Researcher: The target is the N-terminal domain-containing protein of a PadR transcription regulator from Bacillota: MPREQFQNLTEPMYYILISLIEERCGVDIMASVEEISKGRVKVGPGTLYALLGRFEKEGIIRETEVVGRKRSYIITNKGLEILKDEYNRLILLVEDGKSFLGGYNNGIGK

The starting binder is a nanobody: DVQLQASGGGSVQAGGSLRLSCVASQNVKNFGLIGWYRQVPGSQRERVALIIFDNPNYAGSVEGRFTISRDNAKNSIYLQMNNLKPEDSAVYYCRAQDDDHYWGQGTQVTVSS

Predicted complex (target, then binder):
Amino acid sequence: MPREQFQNLTEPMYYILISLIEERCGVDIMASVEEISKGRVKVGPGTLYALLGRFEKEGIIRETEVVGRKRSYIITNKGLEILKDEYNRLILLVEDGKSFLGGYNNGIGK
Amino acid sequence: DVQLQASGGGSVQAGGSLRLSCVASQNVKNFGLIGWYRQVPGSQRERVALIIFDNPNYAGSVEGRFTISRDNAKNSIYLQMNNLKPEDSAVYYCRAQDDDHYWGQGTQVTVSS
Repeated sequence: MPREQFQNLTEPMYYILISLIEERCGVDIMASVEEISKGRVKVGPGTLYALLGRFEKEGIIRETEVVGRKRSYIITNKGLEILKDEYNRLILLVEDGKSFLGGYNNGIGK
Repeated sequence: DVQLQASGGGSVQAGGSLRLSCVASQNVKNFGLIGWYRQVPGSQRERVALIIFDNPNYAGSVEGRFTISRDNAKNSIYLQMNNLKPEDSAVYYCRAQDDDHYWGQGTQVTVSS
């Protein structure tokens, strides 16, 4: 039976994969994650390269042709599917909580 | 090997419209990601519009003015650009991705005020 490696993405994993919809090297990934998350998520080099290694091993990202000494990466179709599935899961979580919590951020109380 | 050929660029006055086309050598429905990017000299290439598994998305600067589409029967990707502004002037490149990623050769769009 095949083992599912990534049922849920952690928050850093989610933003790293979004950033890799574009081809990026490691420094640019860290900058993109911070920009996309509006400062809420910051990923250090150690955590980043550990996650990149896991993603590459699982076929979620691939290394692209390197110019000079910088290694660049891009998301694969498998990675895009995982990212889309996580996005949909998060939508369901928000909808499930809405009847109890929706008054705080999304609008007027009843 | 996938070939992408972009066309439809040209010169237009501000407020005008252009339609870019990109013809693929393979069926475009097999790509998980297709889209358009643009680049001005001295800047990095930037996203304009993508379709990821049938879901279109746009850069904020073009949202509401540009529409990405595809025609699977013609193996083509389109970018309809309306209400063009001088800042939209760039070389526009189409992109497609399956297990590899592919780029078209680019087509120049010039918008004069």

Where do they meet?

Modeller: The site spans the target's helical residues I21, N77, L80, E81 and K84, strand residues R62, I74, I75 and T76, and loop residues E22 and E23. Numbering is sequential along each chain, with no antibody scheme. All structures and binding effects here are predictions, not measurements.

Researcher: What happens with G32K in the binder's CDR1 and Q97N in CDR3?

Modeller: Computed binding is essentially unchanged, so the start remains the working design. G32 only grazes the target's N77 and L80, whereas lysine packs against N77 and forms a salt bridge with E81. N97 keeps glutamine's hydrogen bond to the target's I75 backbone, and binder D98 gains a backbone-to-backbone bond with N77. The extra contacts bring no net benefit.

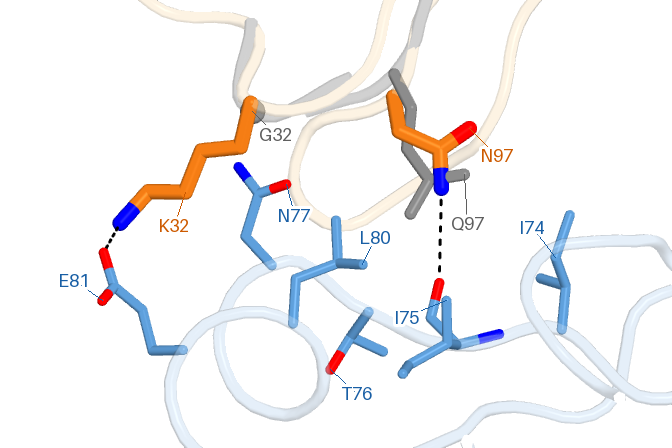
Q97N and G32K near target I75, N77 and E81, with old side chains gray, new ones orange and target residues blue. Only one of the repeated predictions is pictured each time, with dashes for its possible hydrogen bonds; the text follows the consensus of the predictions, so the two can differ.

Researcher: What about L33F in CDR1 with F53W in CDR2?

Modeller: That mutant underperforms badly in silico and is dropped. Originally L33 rests on the target's L80, and F53 on L80, E81 and K84. With both enlarged, the binder has no reliable placement. Crowding around L80 is plausible, though either mutation could be responsible.

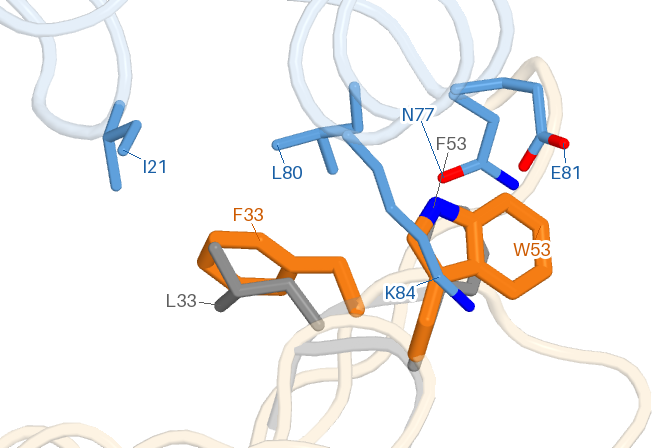
F53W and L33F with target I21, N77, L80, E81 and K84.

Researcher: And D98H in CDR3?

Modeller: It is predicted to be tolerated, without displacing the working design. Aspartate has only marginal contact with the target's N77, while histidine hydrogen-bonds to it through the binder's backbone. Such a bond needs no particular side chain, which may explain the indifference.

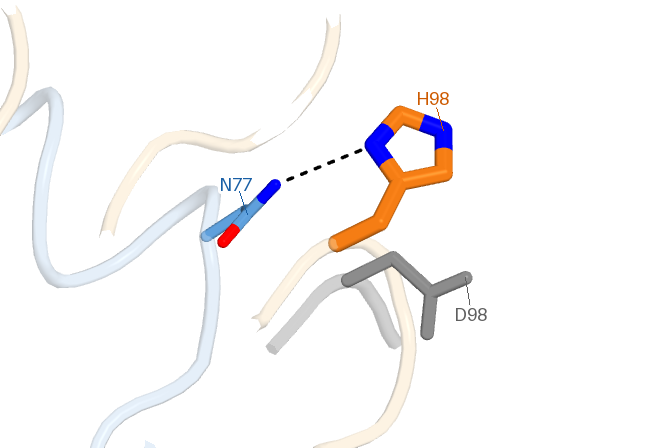
D98H beside target N77.

Researcher: How does L50V in CDR2 fare?

Modeller: Computed binding goes down, so leucine stays. It just reaches the target's I21 and E22, and the shorter valine makes no lasting contact. Binder R47 gains a salt bridge with E22, but that does not rescue the mutant. Reach toward I21 may matter here.

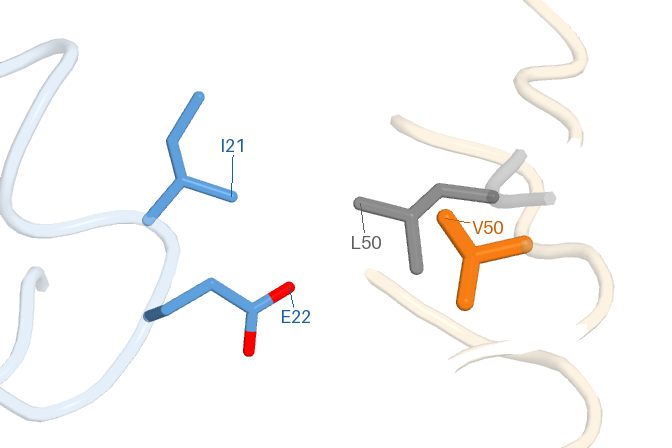
L50V near target I21 and E22.

Researcher: What does Q97N do alone?

Modeller: It gives a predicted gain and enters the working design. The hydrogen bond to the target's I75 backbone persists, while binder N30 and D98 both gain backbone hydrogen bonds to N77. The shorter amide may let the loops settle closer. Since the same mutation gives no gain alongside G32K, that lysine apparently cancels the benefit despite its salt bridge.

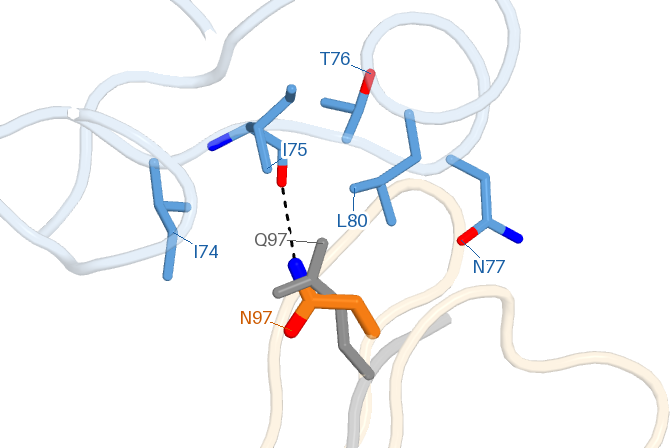
Q97N with target I74, I75, T76, N77 and L80.

Researcher: What about L33T with I52D in CDR2?

Modeller: The predicted loss is large, and neither is kept. In the working design, L33 skims the target's I21, N77 and L80, and I52 packs against I21. The mutant has no dependable binding mode. Polar groups, especially a charged one, would be costly to bury against this hydrophobic patch, but the two effects cannot be separated.

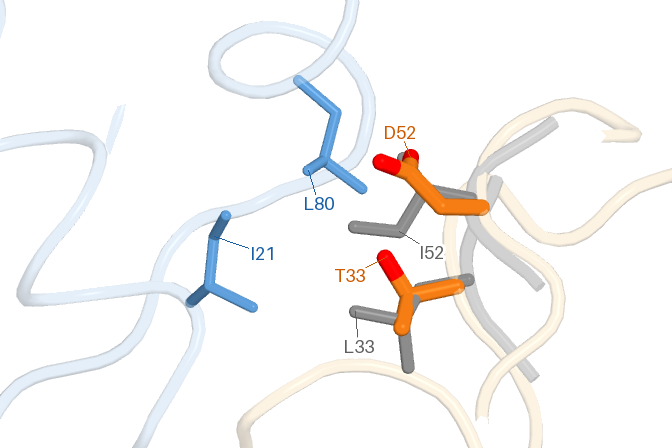
I52D and L33T, overlaid on the earlier design's pose, near target I21 and L80.

Researcher: Suppose L33I is combined with R95V and D99N in CDR3.

Modeller: The combination is neutral in silico, and the working design stands. Isoleucine turns leucine's light touch into packing on the target's I21 and L80. Valine loses R95's hydrogen bond to the I21 backbone, while N99 keeps aspartate's backbone bond to target R62. Binder R47 also packs on and forms a salt bridge with E22. Gains and losses may be offsetting each other.

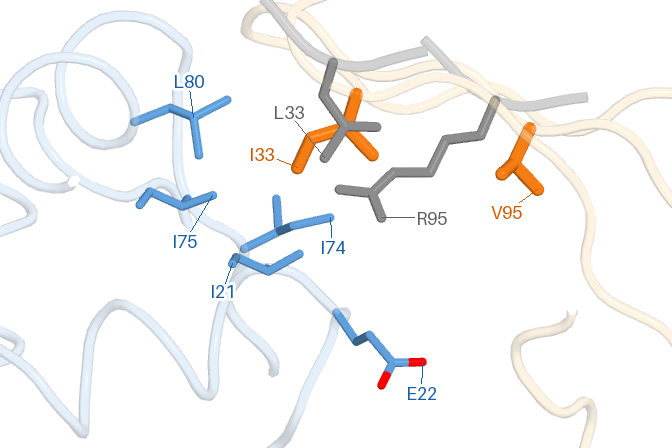
L33I and R95V with target I21, E22, I74, I75 and L80.

Researcher: And G32D with F53W?

Modeller: They are predicted to destabilize the complex severely and are discarded. Beforehand, G32's backbone bonds to the target's N77, and F53 lies across L80, E81 and K84. Afterwards, no convincing pose emerges. Aspartate might be repelled by E81, and tryptophan might be too bulky. Both mutants with W53 lose their pose, but neither isolates it.

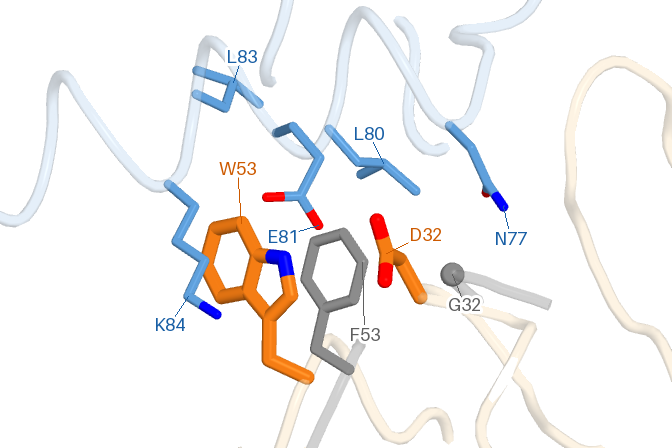
F53W and G32D with target N77, L80, E81, L83 and K84.

Researcher: What comes of R95K and D100G, both in CDR3?

Modeller: Computed binding falls steeply, so the working design is unchanged. Lysine loses arginine's bond to the target's I21 backbone and only brushes I74. Glycine gives up D100's salt bridge with R62. Three other binder contacts disappear: the hydrogen bonds from framework Y37 to E22 and from N97 to I75, and H101's packing on I74. This suggests a wider disturbance of CDR3, perhaps helped by glycine's flexibility.

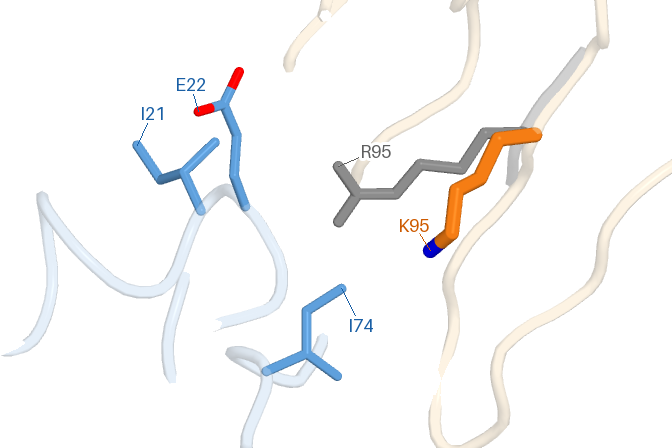
R95K near target I21, E22 and I74.

Researcher: How about L50Y with H101L in CDR3?

Modeller: This mutant outperforms the working design in silico and replaces it. Tyrosine packs against the target's I21, which leucine scarcely reaches. L101 keeps histidine's packing on I74 and trades T64 for E23, and binder I52 gains contact with L80. Better coverage of hydrophobic surface is a likely reason, with the credit belonging to the pair.

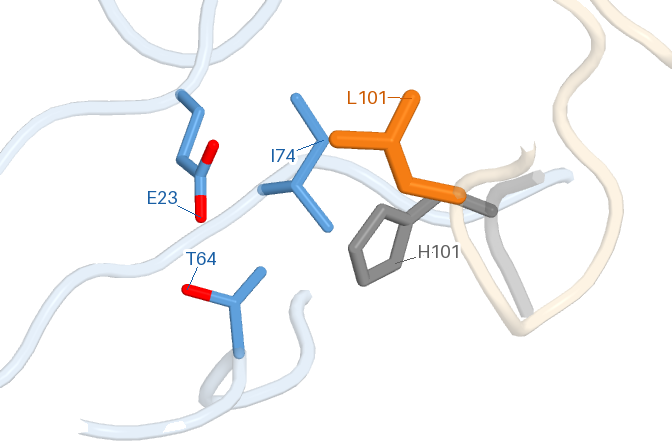
H101L with target E23, T64 and I74.

Researcher: What if G32Y, L33Y and D99N come together?

Modeller: They are predicted to be highly damaging, and none carries forward. Before the change, G32 bonds through its backbone to the target's N77, L33 grazes I21 and L80, and D99 grazes R62, T76 and N77. The mutant cannot be placed with confidence. Two adjacent rings may overcrowd CDR1, which seems likelier than trouble from N99, already seen in a tolerated mutant.

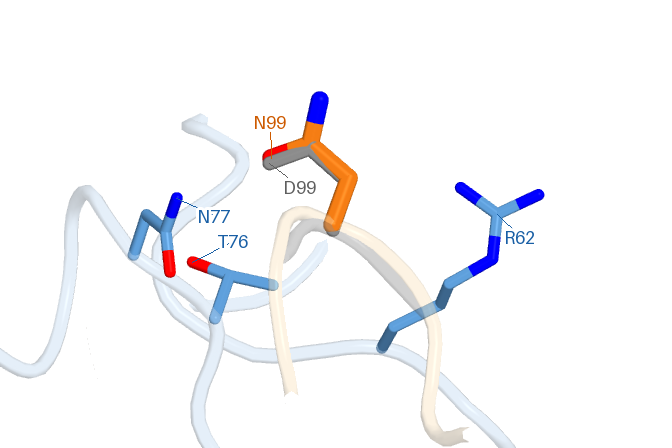
D99N, overlaid on the earlier design's pose, near target R62, T76 and N77.

Researcher: And I52M with D99H?

Modeller: A predicted loss, so both are left out. I52 packs on the target's I21 and L80, whereas methionine keeps only L80. Histidine packs against R62, which aspartate only skims. The lost hydrophobic contact may be the cost, or removing a negative charge near that arginine may contribute.

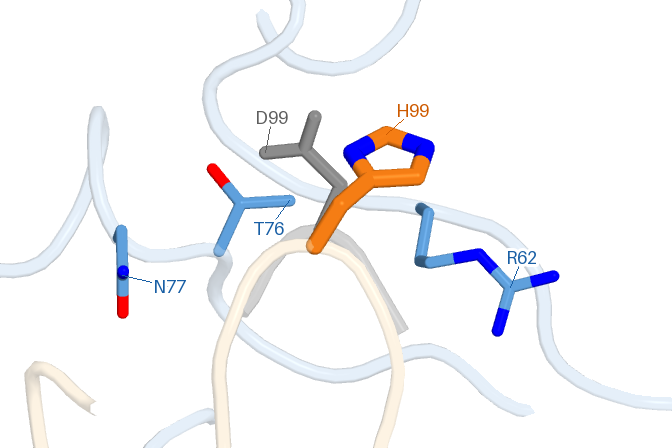
D99H near target R62, T76 and N77.

Researcher: What does G32Y do by itself?

Modeller: It underperforms in silico, and glycine stays. The ring packs on the target's N77 and L80, and binder D99 gains a backbone bond to R62. However, the backbone bonds from binder positions 30 and 32 to N77 vanish, as does I52's packing on L80. A large side chain here seems to displace more useful contacts than it adds.

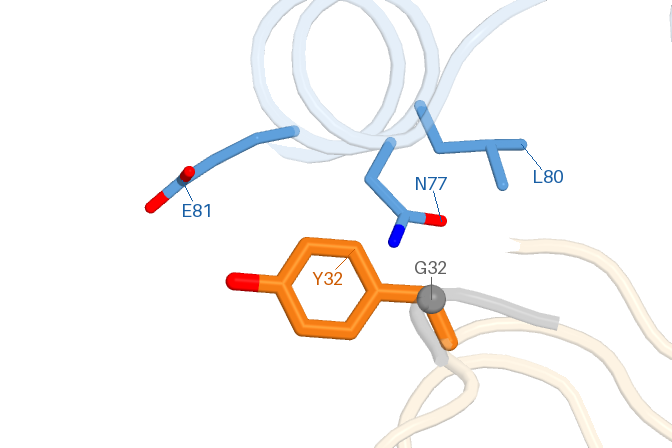
G32Y with target N77, L80 and E81.

Researcher: What about K29D in CDR1, with D98S and D100Y?

Modeller: The trio is predicted to stabilize the complex and becomes the working design. Position 29 has no persistent target contact either way. S98 preserves the backbone-to-backbone bond with the target's N77. Y100 still packs on R62 but gives up the salt bridge, and binder D99 gains a backbone bond to R62. An aromatic ring can lie favorably against arginine, although no single mutation can be credited.

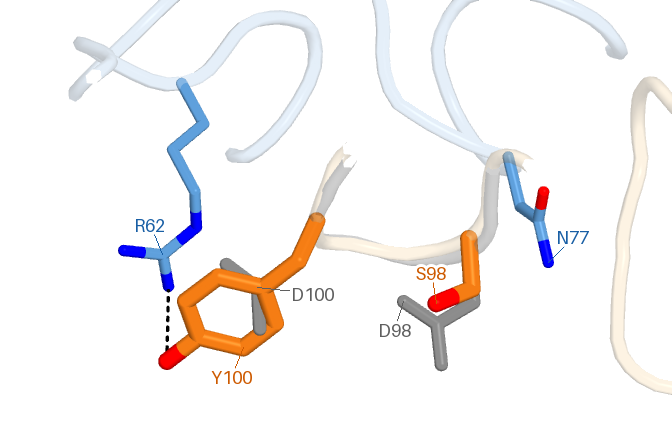
D98S and D100Y with target R62 and N77.

Researcher: Does S98N change anything?

Modeller: Computed binding holds about level, and serine is retained. Its backbone bond with the target's N77 gives way to faint contacts with I75, T76 and N77. The contacts do not explain why losing that bond costs so little.

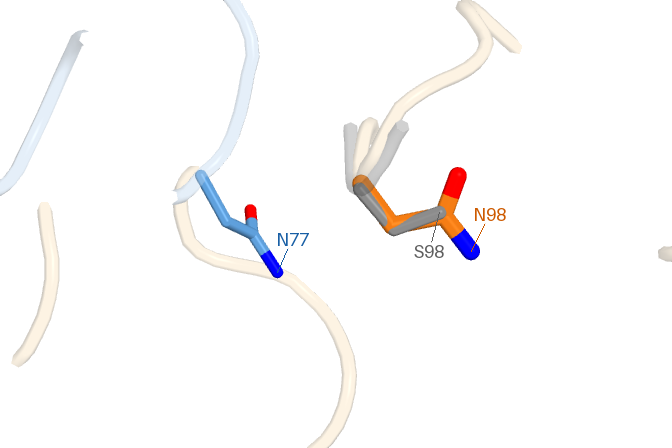
S98N beside target N77.

Researcher: And G32Y with Y50L and P56I in CDR2?

Modeller: Computed binding drops, and the mutant is set aside. Y32 replaces glycine's backbone bond to the target's N77 with packing on N77 and E81 and a hydrogen bond to E81. L50 only grazes I21 and E22, losing tyrosine's packing on I21. Binder I52 shifts from L80 to I21, and L33 packs on L80. Position 56 has no stable contact before or after. The result fits the earlier loss from G32Y, though the reversion at 50 may add to it.

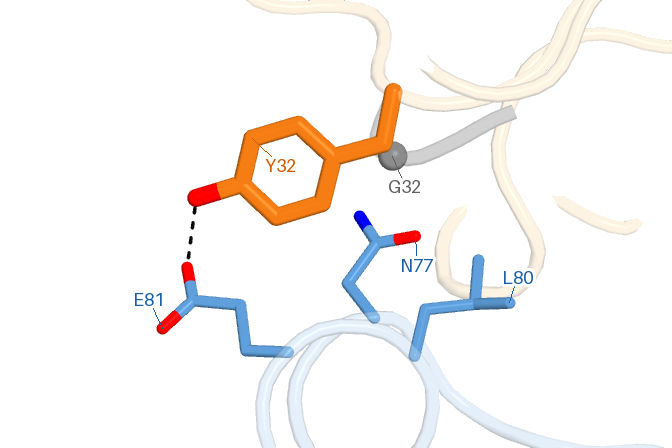
G32Y near target N77, L80 and E81.

Researcher: What happens with F53L, S98K and L101G?

Modeller: A large predicted loss follows, and the working design stays. L53 still packs on the target's L80, E81 and K84, though with a smaller side chain. K98 keeps the backbone bond with N77 and adds packing there. Glycine abandons L101's contacts with E23 and I74. That is the clearest deficit, but the other mutations may share the blame.

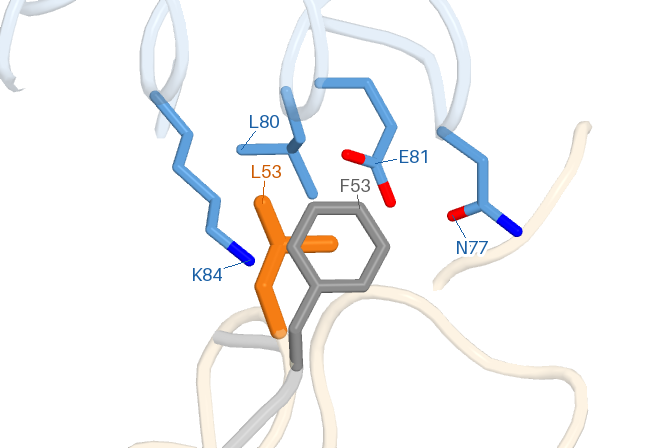
F53L with target N77, L80, E81 and K84.

Researcher: Which design is best overall?

Modeller: The one carrying K29D, L50Y, Q97N, D98S, D100Y and H101L. It far outperforms the start in silico, with a confidently predicted interface. Its sequence is: DVQLQASGGGSVQAGGSLRLSCVASQNVDNFGLIGWYRQVPGSQRERVAYIIFDNPNYAGSVEGRFTISRDNAKNSIYLQMNNLKPEDSAVYYCRANSDYLYWGQGTQVTVSS

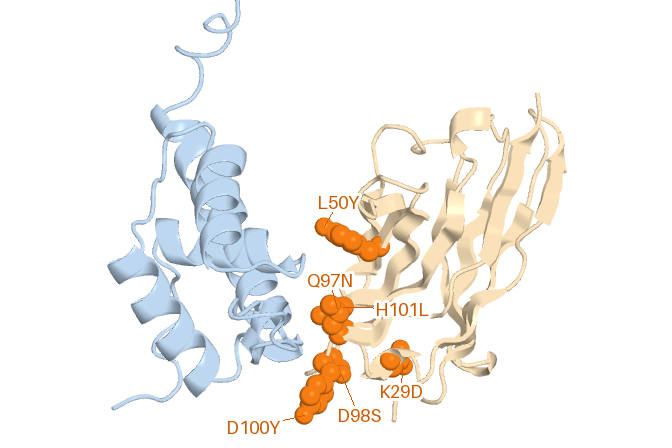
The whole final complex, with the target pale blue, the binder pale orange and side chains that differ from the start as orange spheres.

Researcher: So what does this target want from a binder?

Modeller: The predictions favor hydrophobic and aromatic side chains over its nonpolar patches: binder Y50 on I21, I52 on L80, F53 across L80, E81 and K84, and L101 on I74 and E23. An aliphatic residue suits binder position 33, and tyrosine at 100 fits against the target's R62.

They also favor a close network of hydrogen bonds. Binder N97 reaches the I75 backbone, the backbones of N30, G32 and S98 engage N77, and that of D99 engages R62. Binder Y37 and R95 hold E22, with R95 also bonding to the I21 backbone, although valine at 95 is tolerated in one combination. Position 98 accepts several side chains, while position 32 does best as glycine.

The clearest things to avoid are bulk at 32 and shortening 50 to valine. From combined mutations, the predictions also caution against rings at 33, polar residues at 33 and 52, replacing F53, and glycine at 100 or 101. An added salt bridge or packing contact is no guarantee of a predicted gain, especially when it disturbs the backbone bonds around the target's N77.